# Editing a minibinder against a Sphingobacteriaceae thioesterase

Our target is a thioesterase superfamily protein from Sphingobacteriaceae.

Target sequence: MNIDSYHYKTNIPIRFGDLNAFGVVNNDVFLTYFEMAHSGYWRQIVNWKSVSKGIIIQNAEINYKKPVRFNDELFAYVKISNLRNCSFEVDYILTILHAGEEDVCTTGKTVCVFFNYNTNKPERIPAIERQKMIDFEALVY

Starting minibinder: MSERGYEVEVKATVTVVVDGEELTATASFDYEIEKNPDASAADVREETKAKEREAFRVALDKALRQ

A model of the two together, with the target as the first chain:
């Protein structure tokens, strides 16, 4: 199934400030959750440590399926679905674990650009880091 | 003289289910990653992340009003 193609999973901490008055996570917070999860992927799989270069988001797709509440145990699955020279696509599945079952609550996609903050320009993804993503995701290029 | 930063168009596409019907909307909002010789790259990155979230909030609001 689609979730079985994801090899990276992490817990997402829900903060009290994420909630509206009804105890539900605000819709605008989910991009932050996507970024948290991808940052973990970037650190753990790619071992990226530079502060002068990073990722900017140019496009976001978010599909809201079920509300998320403070006491929910929230997980994020992350995979890289498309790699280009300076950009790539990241796919997300968020799940809520309840009574031993994971239910999909949110899905999404971001289009990301590798960016150099010293030059203020997009930059090619370095070959070593690019290959780590290819190997981890088993992409064919 | 002033120098141009890098312009980013944020496009947001959202899908929600209302009464069993799937509704999809798309909107956009632009922002600029400014050149700031007095700021570190880490500072510019943090400012950029804040701008990204605000741009997405604006785009989401536009999309949901359709």
């Amino acid at each position: 199934m689609n979730i079985d193609s994801y090899h990276y999973k992490t817990n997402i901490p829900i903060r009290f400030g994420d909630l509206n008055a009804f105890g539900v996570v605000n819709n605008d917070v989910f991009l932050t959750y996507f970024e948290m999860a991808h940052s973990g992927y970037w650190r753990q799989i790619v071992n990226w440590k530079s502060v002068s270069k990073g990722i900017i988001i140019q496009n976001a797709e978010i599909n809201y399926k079920k509300p998320v509440r403070f006491n929910d145990e929230l997980f994020a699955y992350v995979k890289i679905s498309n790699l280009r020279n300076c950009s790539f696509e990241v796919d997300y599945i968020l799940t809520i674990l309840h009574a031993g079952e994971e239910d999909v609550c949110t899905t999404g996609k971001t289009v990301c650009v590798f960016f150099n903050y010293n030059t203020n320009k997009p930059e090619r993804i370095p070959a070593i880091e690019r290959q780590k993503m290819i190997d981890f995701e088993a992409l064919v290029y | 003289m002033s120098e141009r930063g890098y312009e980013v168009e944020v496009k947001a596409t959202v899908t929600v289910v209302v009464d069993g019907e799937e509704l999809t909307a798309t909107a956009s909002f632009d922002y600029e990653i400014e050149k700031n010789p007095d700021a570190s790259a880490a500072d510019v990155r943090e400012e950029t992340k804040a701008k990204e979230r605000e741009a997405f909030r604006v785009a989401l609001d536009k999309a949901l009003r359709q």

Every structure and every change in binding here is computed, and none is measured.

## The strands and the facing helix

We begin with I33N. Think of it as a predicted downgrade to binding. On the binder's second strand, Ile33 nestles against the target's Ile56, Phe115 and Tyr117, and its backbone hydrogen-bonds to target Asn120. Asparagine keeps none of this, and the binder's Lys35 also lets go of Asn120. A small polar amide is probably a poor match for so greasy a patch. The starting design remains the current lead.

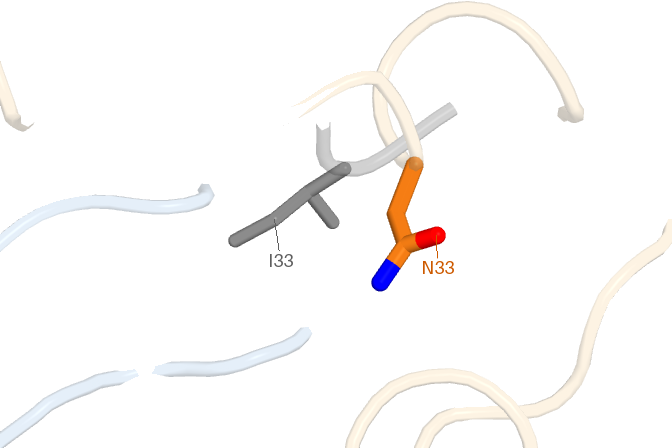
I33N, with the earlier binder overlaid on the new pose, the old side chain gray and the new one orange; target residues, blue in close-ups, are too distant to appear. Dashes in these pictures mark polar contacts in a single prediction; the text counts only contacts that most of the models share.

Our next step, V8L, appears in the prediction to impair binding to the target. Val8, on the binder's first strand, rests against target Gln58. The longer leucine meets target Ile56 instead, and the binder's Lys11 loses its backbone hydrogen bond to Gln58. The extra bulk may disturb the pairing between binder and target strands, so we keep valine.

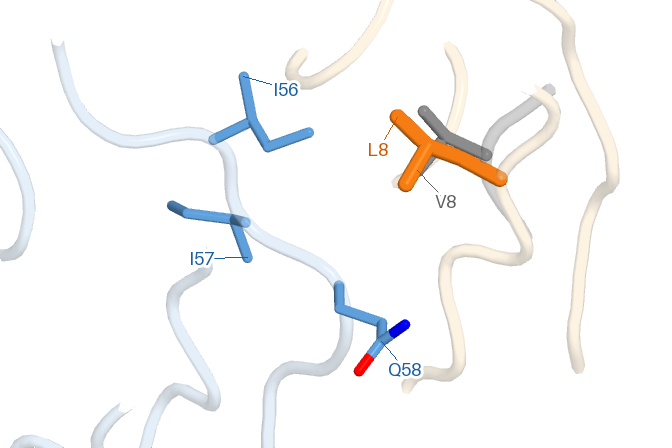
V8L beside the target's Ile56, Ile57 and Gln58.

Due to F56H, the modelled interaction is undermined. Phe56 reaches from the binder's helix to the target's Leu31, Ala60 and Ile62. Histidine still touches Leu31 and Ile62 but falls short of Ala60. I read this as a hydrophobic surface that is less well covered by a smaller, more polar ring. Phenylalanine stays.

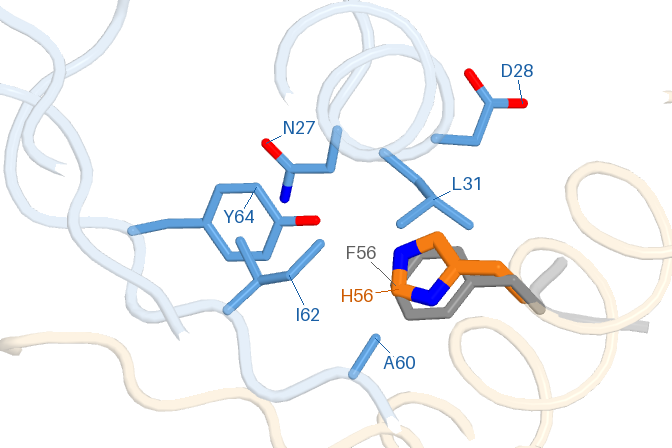
F56H among target residues including Leu31, Ala60 and Ile62.

Against the target, the T26R form is predicted to perform better than the current lead. Yet neither threonine nor arginine holds a lasting contact from this second-strand position. The changes lie elsewhere: the binder's Val10 meets target Ile57, its Val17 pairs backbones with target Tyr64, and its Phe56 reaches target Asp28, while some other contacts lapse. The benefit may come from a subtle reseating of the binder. We carry T26R forward.

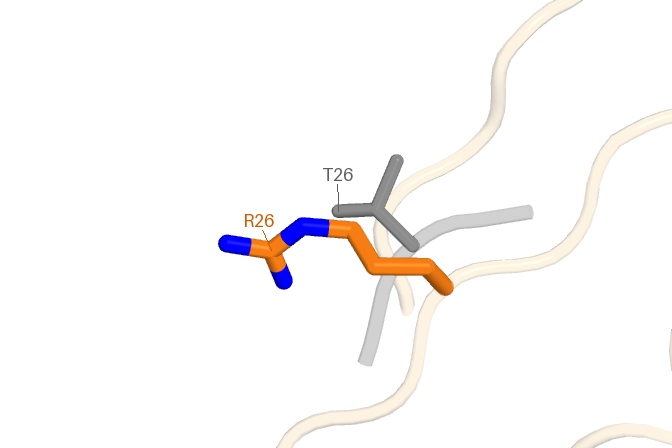
T26R on the binder, with no target residue in range.

The L60K variant is built from that new lead, and toward the target it is expected to be the weaker binder. Leu60, on the binder's helix, lies against the target's Asn27 and Asp28. Lysine forms a salt bridge with Asp28 but leaves Asn27, and the binder's recently gained Val10 and Val17 contacts disappear. Charged groups give up water to pair, so the bridge may not repay the lost packing. We keep leucine.

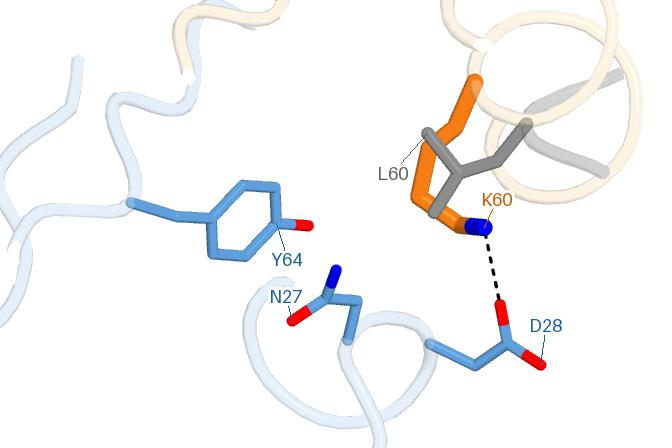
L60K with the target's Asn27, Asp28 and Tyr64.

## In and around the contact surface

Following E46A, the binder–target complex shows impaired binding in the model. This position on the binder's helix has no persistent target contact with either side chain. Elsewhere, the binder's Val10 leaves target Ile57 and its Ile33 leaves target Tyr117, while some contacts from the starting design return. Nothing local explains the result, and we drop the edit.

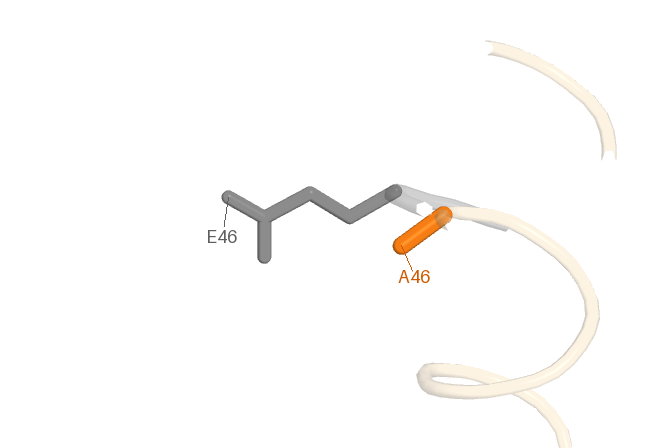
E46A, with no target residue nearby.

Now take E34K, and think of it as a downgrade to computed binding. On the binder's second strand, glutamate only grazes target Asn120, and lysine does the same. The binder's Val10 and Ile33 suffer the same losses as in the previous step, and its Val17 stops pairing with target Tyr64. Any effect of reversing the charge seems to be indirect. Glu34 stays.

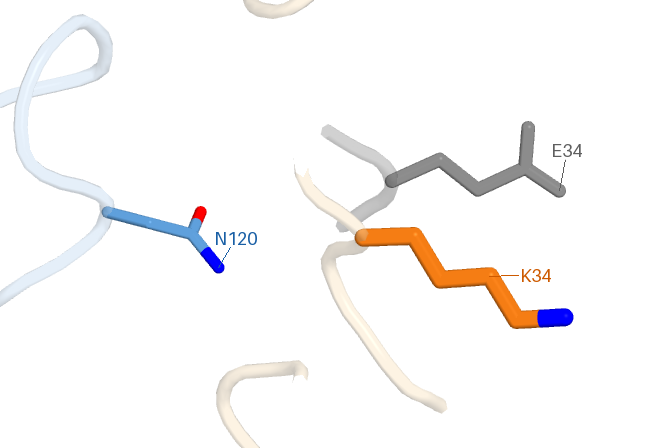
E34K next to the target's Asn120.

K49Q appears to weaken predicted binding to the target. Here we have direct chemistry to consider. Lys49, on the binder's helix, forms a salt bridge with target Glu35 and a hydrogen bond to the backbone of target Ile55. Glutamine, shorter and neutral, maintains neither. Both reach and positive charge probably matter in this pose, so the current lead keeps its lysine.

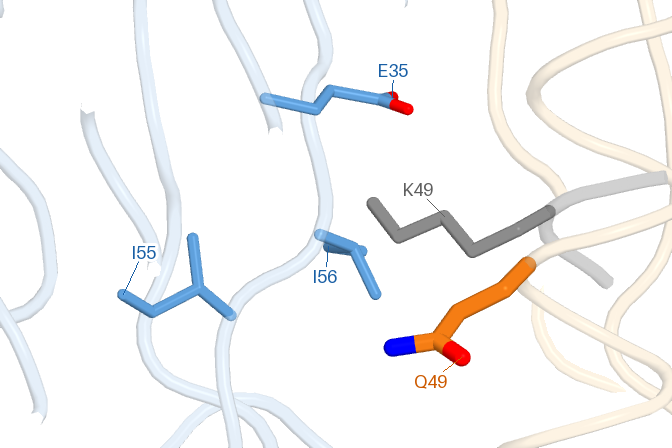
K49Q with the target's Glu35, Ile55 and Ile56.

Against the target, the V17Y form performs worse than the current lead in the prediction. Val17, on the binder's first strand, shares a backbone hydrogen bond with target Tyr64. Tyrosine gives that up and leans on target Lys65. Valine's branched side chain favors an extended backbone, and the large ring may pull this stretch out of alignment. We stay with valine.

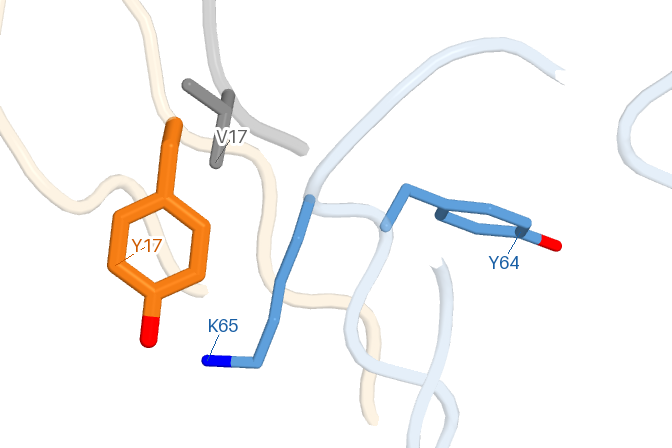
V17Y alongside the target's Tyr64 and Lys65.

The R4A variant also comes from the current lead, and it is modelled as the weaker binder. Arg4 sits in a binder loop and only brushes target Asn120, while alanine makes no lasting contact. Once again the binder's Val10 and Ile33 lose partners. Because that pattern recurs with unrelated edits, I would hesitate to tie it to this arginine. The cause is unclear, and we set the edit aside.

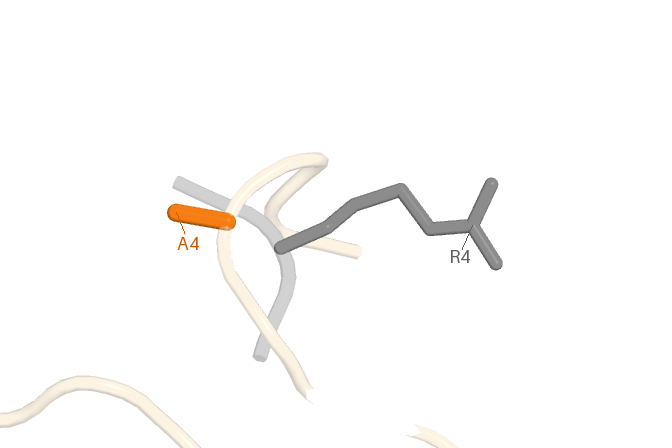
R4A, with the earlier binder superimposed on the new pose and no target residue in range.

Following E22K, the complex shows poorer predicted binding. Neither residue holds on to the target from this second-strand position, and no contact is lost elsewhere. We do have a clue: target Lys65 is nearby, and it paired with the binder's Glu22 in the L60K variant. A lysine here might be repelled, though that is only an inference. We keep glutamate.

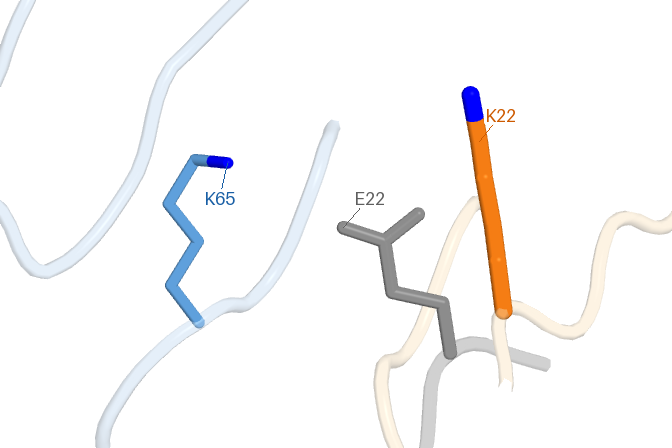
E22K near the target's Lys65.

Due to K11R, the computed interaction is weakened. Lys11, on the binder's first strand, pairs through its backbone with the target's Gln58 and Ala60, and arginine preserves both that pairing and the charge. Packing shifts elsewhere, with gains as well as losses, but gives us no clear explanation. This conservative edit is left behind too.

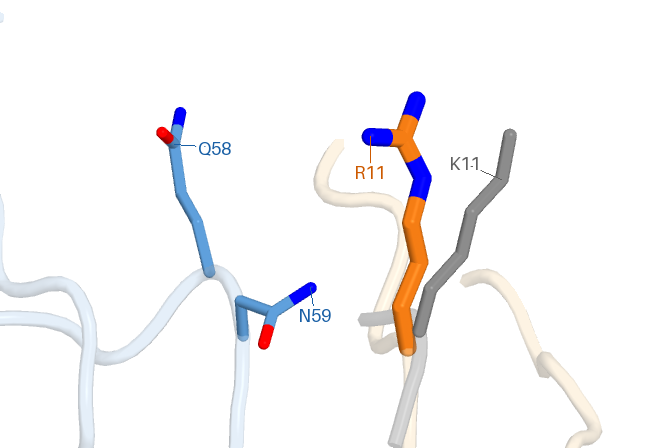
K11R beside the target's Gln58 and Asn59.

## The second strand and the helix near target Glu35

Our next step is A25V. Think of it as an upgrade to predicted binding. Neither alanine nor valine engages the target from this spot on the binder's second strand. However, the binder's Phe29 now meets target Leu31 and the backbone of its Tyr6 bonds to target Asn120, although its Val17 releases target Tyr64. Valine suits strands better than alanine does, so it may firm up the sheet. A25V joins T26R in the current lead.

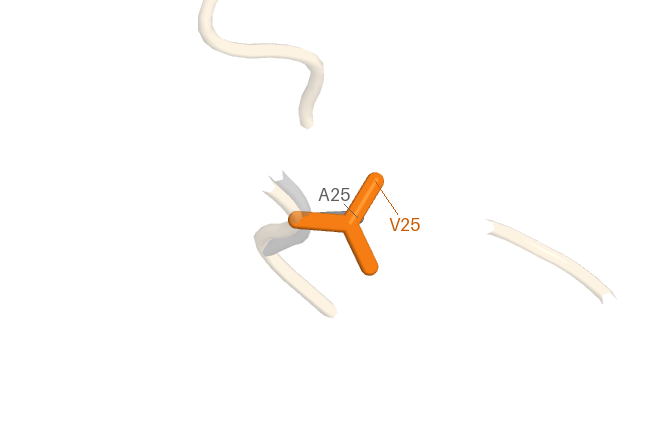
A25V, with no target residue close by.

E52N appears to impair binding severely in the model. Glu52, on the binder's helix, touches target Leu31 and lies near target Glu35, so you might expect removing its charge to help. Asparagine does gain a hydrogen bond to the backbone of target Ile57. But it loses Leu31, and the binder's Lys49 loses its links to target Glu35 and Ile55. Perhaps glutamate helps position that lysine. We keep Glu52.

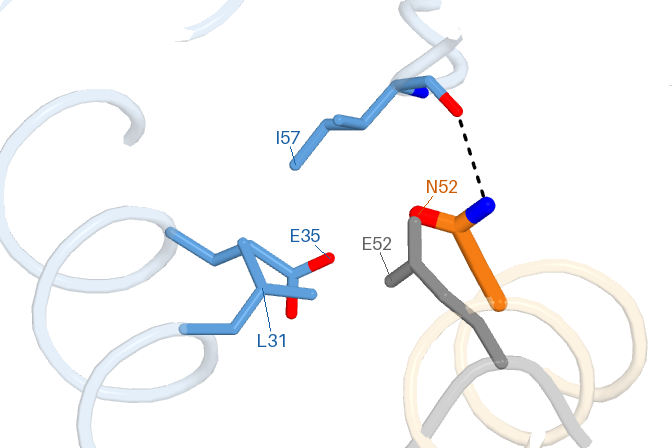
E52N with the target's Leu31, Glu35 and Ile57.

With R45Q, the predicted strength of the interaction is essentially undisturbed. Arg45, on the binder's helix, hydrogen-bonds to the backbone at target Ser50 and Lys53 and lies against target Val51 and Tyr117. Glutamine retains only Tyr117, while the binder's Arg53 picks up target Thr32. Either the lost contacts contribute little or the new one compensates. The current lead is unchanged.

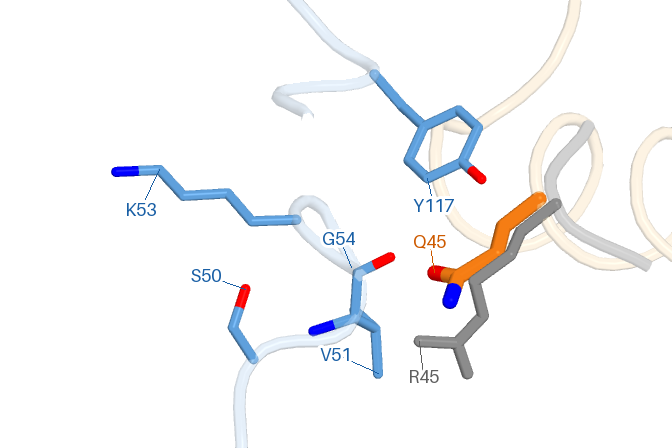
R45Q among target residues including Ser50, Val51, Lys53 and Tyr117.

## Around the target strand from Ile57 to Tyr64

Against the target, the E9F form is expected to perform on a par with the current lead. On the binder's first strand, glutamate and phenylalanine alike merely skim target Gln58, and the other contacts stay as they are. A hydrophobic ring presumably earns little without a surface to bury itself against. We do not take it forward.

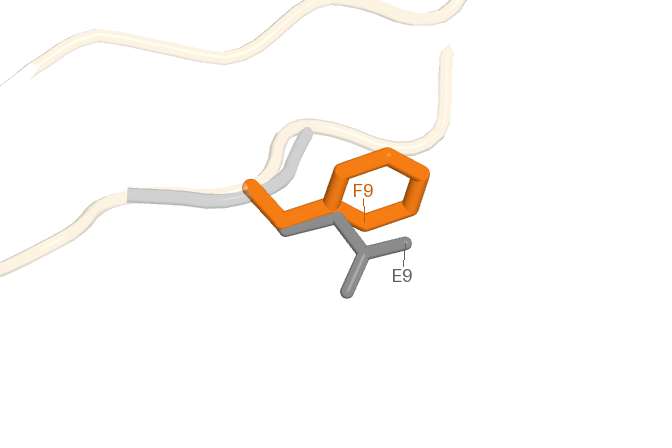
E9F, with no target residue near enough to show.

The F56V variant is built from the current lead, and toward the target it is predicted to be a far weaker binder. The binder's Phe56 now spans the target's Asp28, Leu31 and Ile62, whereas valine reaches only Leu31. The binder's Phe29 and Tyr6 also lose the contacts that arrived with A25V. Taken with the histidine result, this suggests that the site needs both size and hydrophobicity. Phenylalanine stays again.

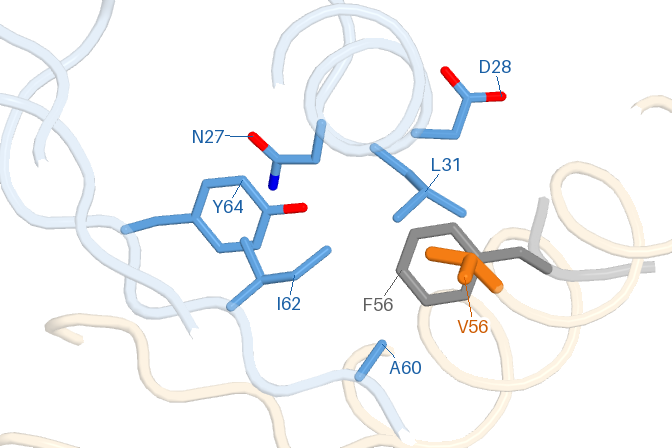
F56V among target residues including Asp28, Leu31 and Ile62.

Following E21G, the binder–target complex shows improved binding in the prediction. This binder loop position has no stable contact before or after, yet the pose shifts. The binder's Glu22 forms a salt bridge with target Lys65, and its Leu23 both pairs backbones with target Tyr64 and rests against it. Meanwhile its Tyr6 leaves the target's Ile56, Phe115 and Asn120. Glycine allows turns that other residues resist, which may help present the second strand to the target. We keep E21G.

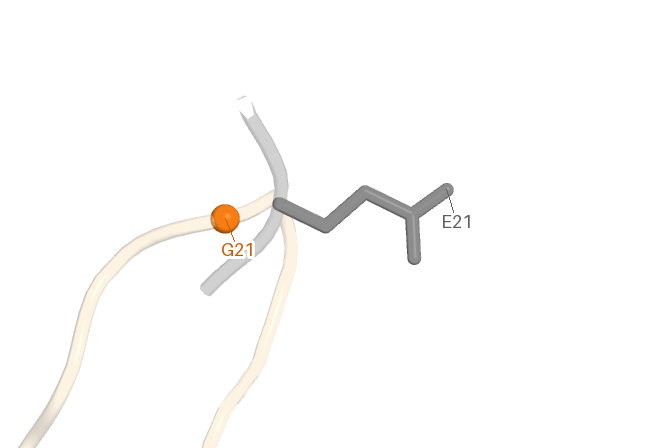
E21G, with no target residue within reach.

## What this target wants from a binder

The best design overall carries E21G, A25V and T26R. It is predicted to bind far better than the starting design, and its interface is modelled with confidence.

Final sequence: MSERGYEVEVKATVTVVVDGGELTVRASFDYEIEKNPDASAADVREETKAKEREAFRVALDKALRQ

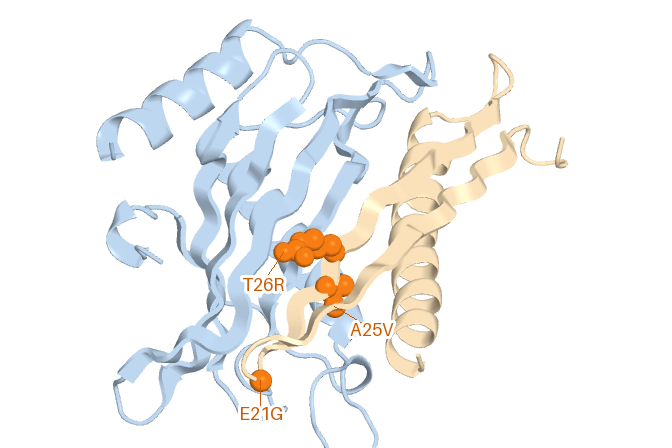
The whole final complex, with the target pale blue, the binder pale orange and the edits E21G, A25V and T26R marked by orange spheres.

First, the predictions favor a binder strand paired along the target from Gln58 to Tyr64. The first strand does that job at the start, but in the final pose it falls to the second, through the backbones of Leu23, Val25, Ala27 and Phe29. The side chains there match their neighbors: the binder's hydrophobic Leu23 and Val25 cover target Tyr64, its acidic Glu22 meets target Lys65, and its basic Arg26 meets target Glu61. Notice that none of our retained edits has a lasting target contact when it first appears.

Second, they favor hydrophobic cover beside that strand. The binder does best with a large nonpolar ring at position 56, over target Leu31 and Ile62, and with aliphatic side chains at 33, near target Phe115, and at 60, near target Asn27 and Asp28.

Finally, they favor a flexible glycine at binder position 21, and they favor keeping the binder's Lys49 and Glu52 near target Glu35, although both were tested before the pose shifted. The largest predicted losses come from shrinking the binder's Phe56 to valine and replacing its Glu52 with asparagine. So the predictions counsel against trading hydrophobic packing for polar groups, and against removing an awkward-looking charge before asking what its neighbors need from it.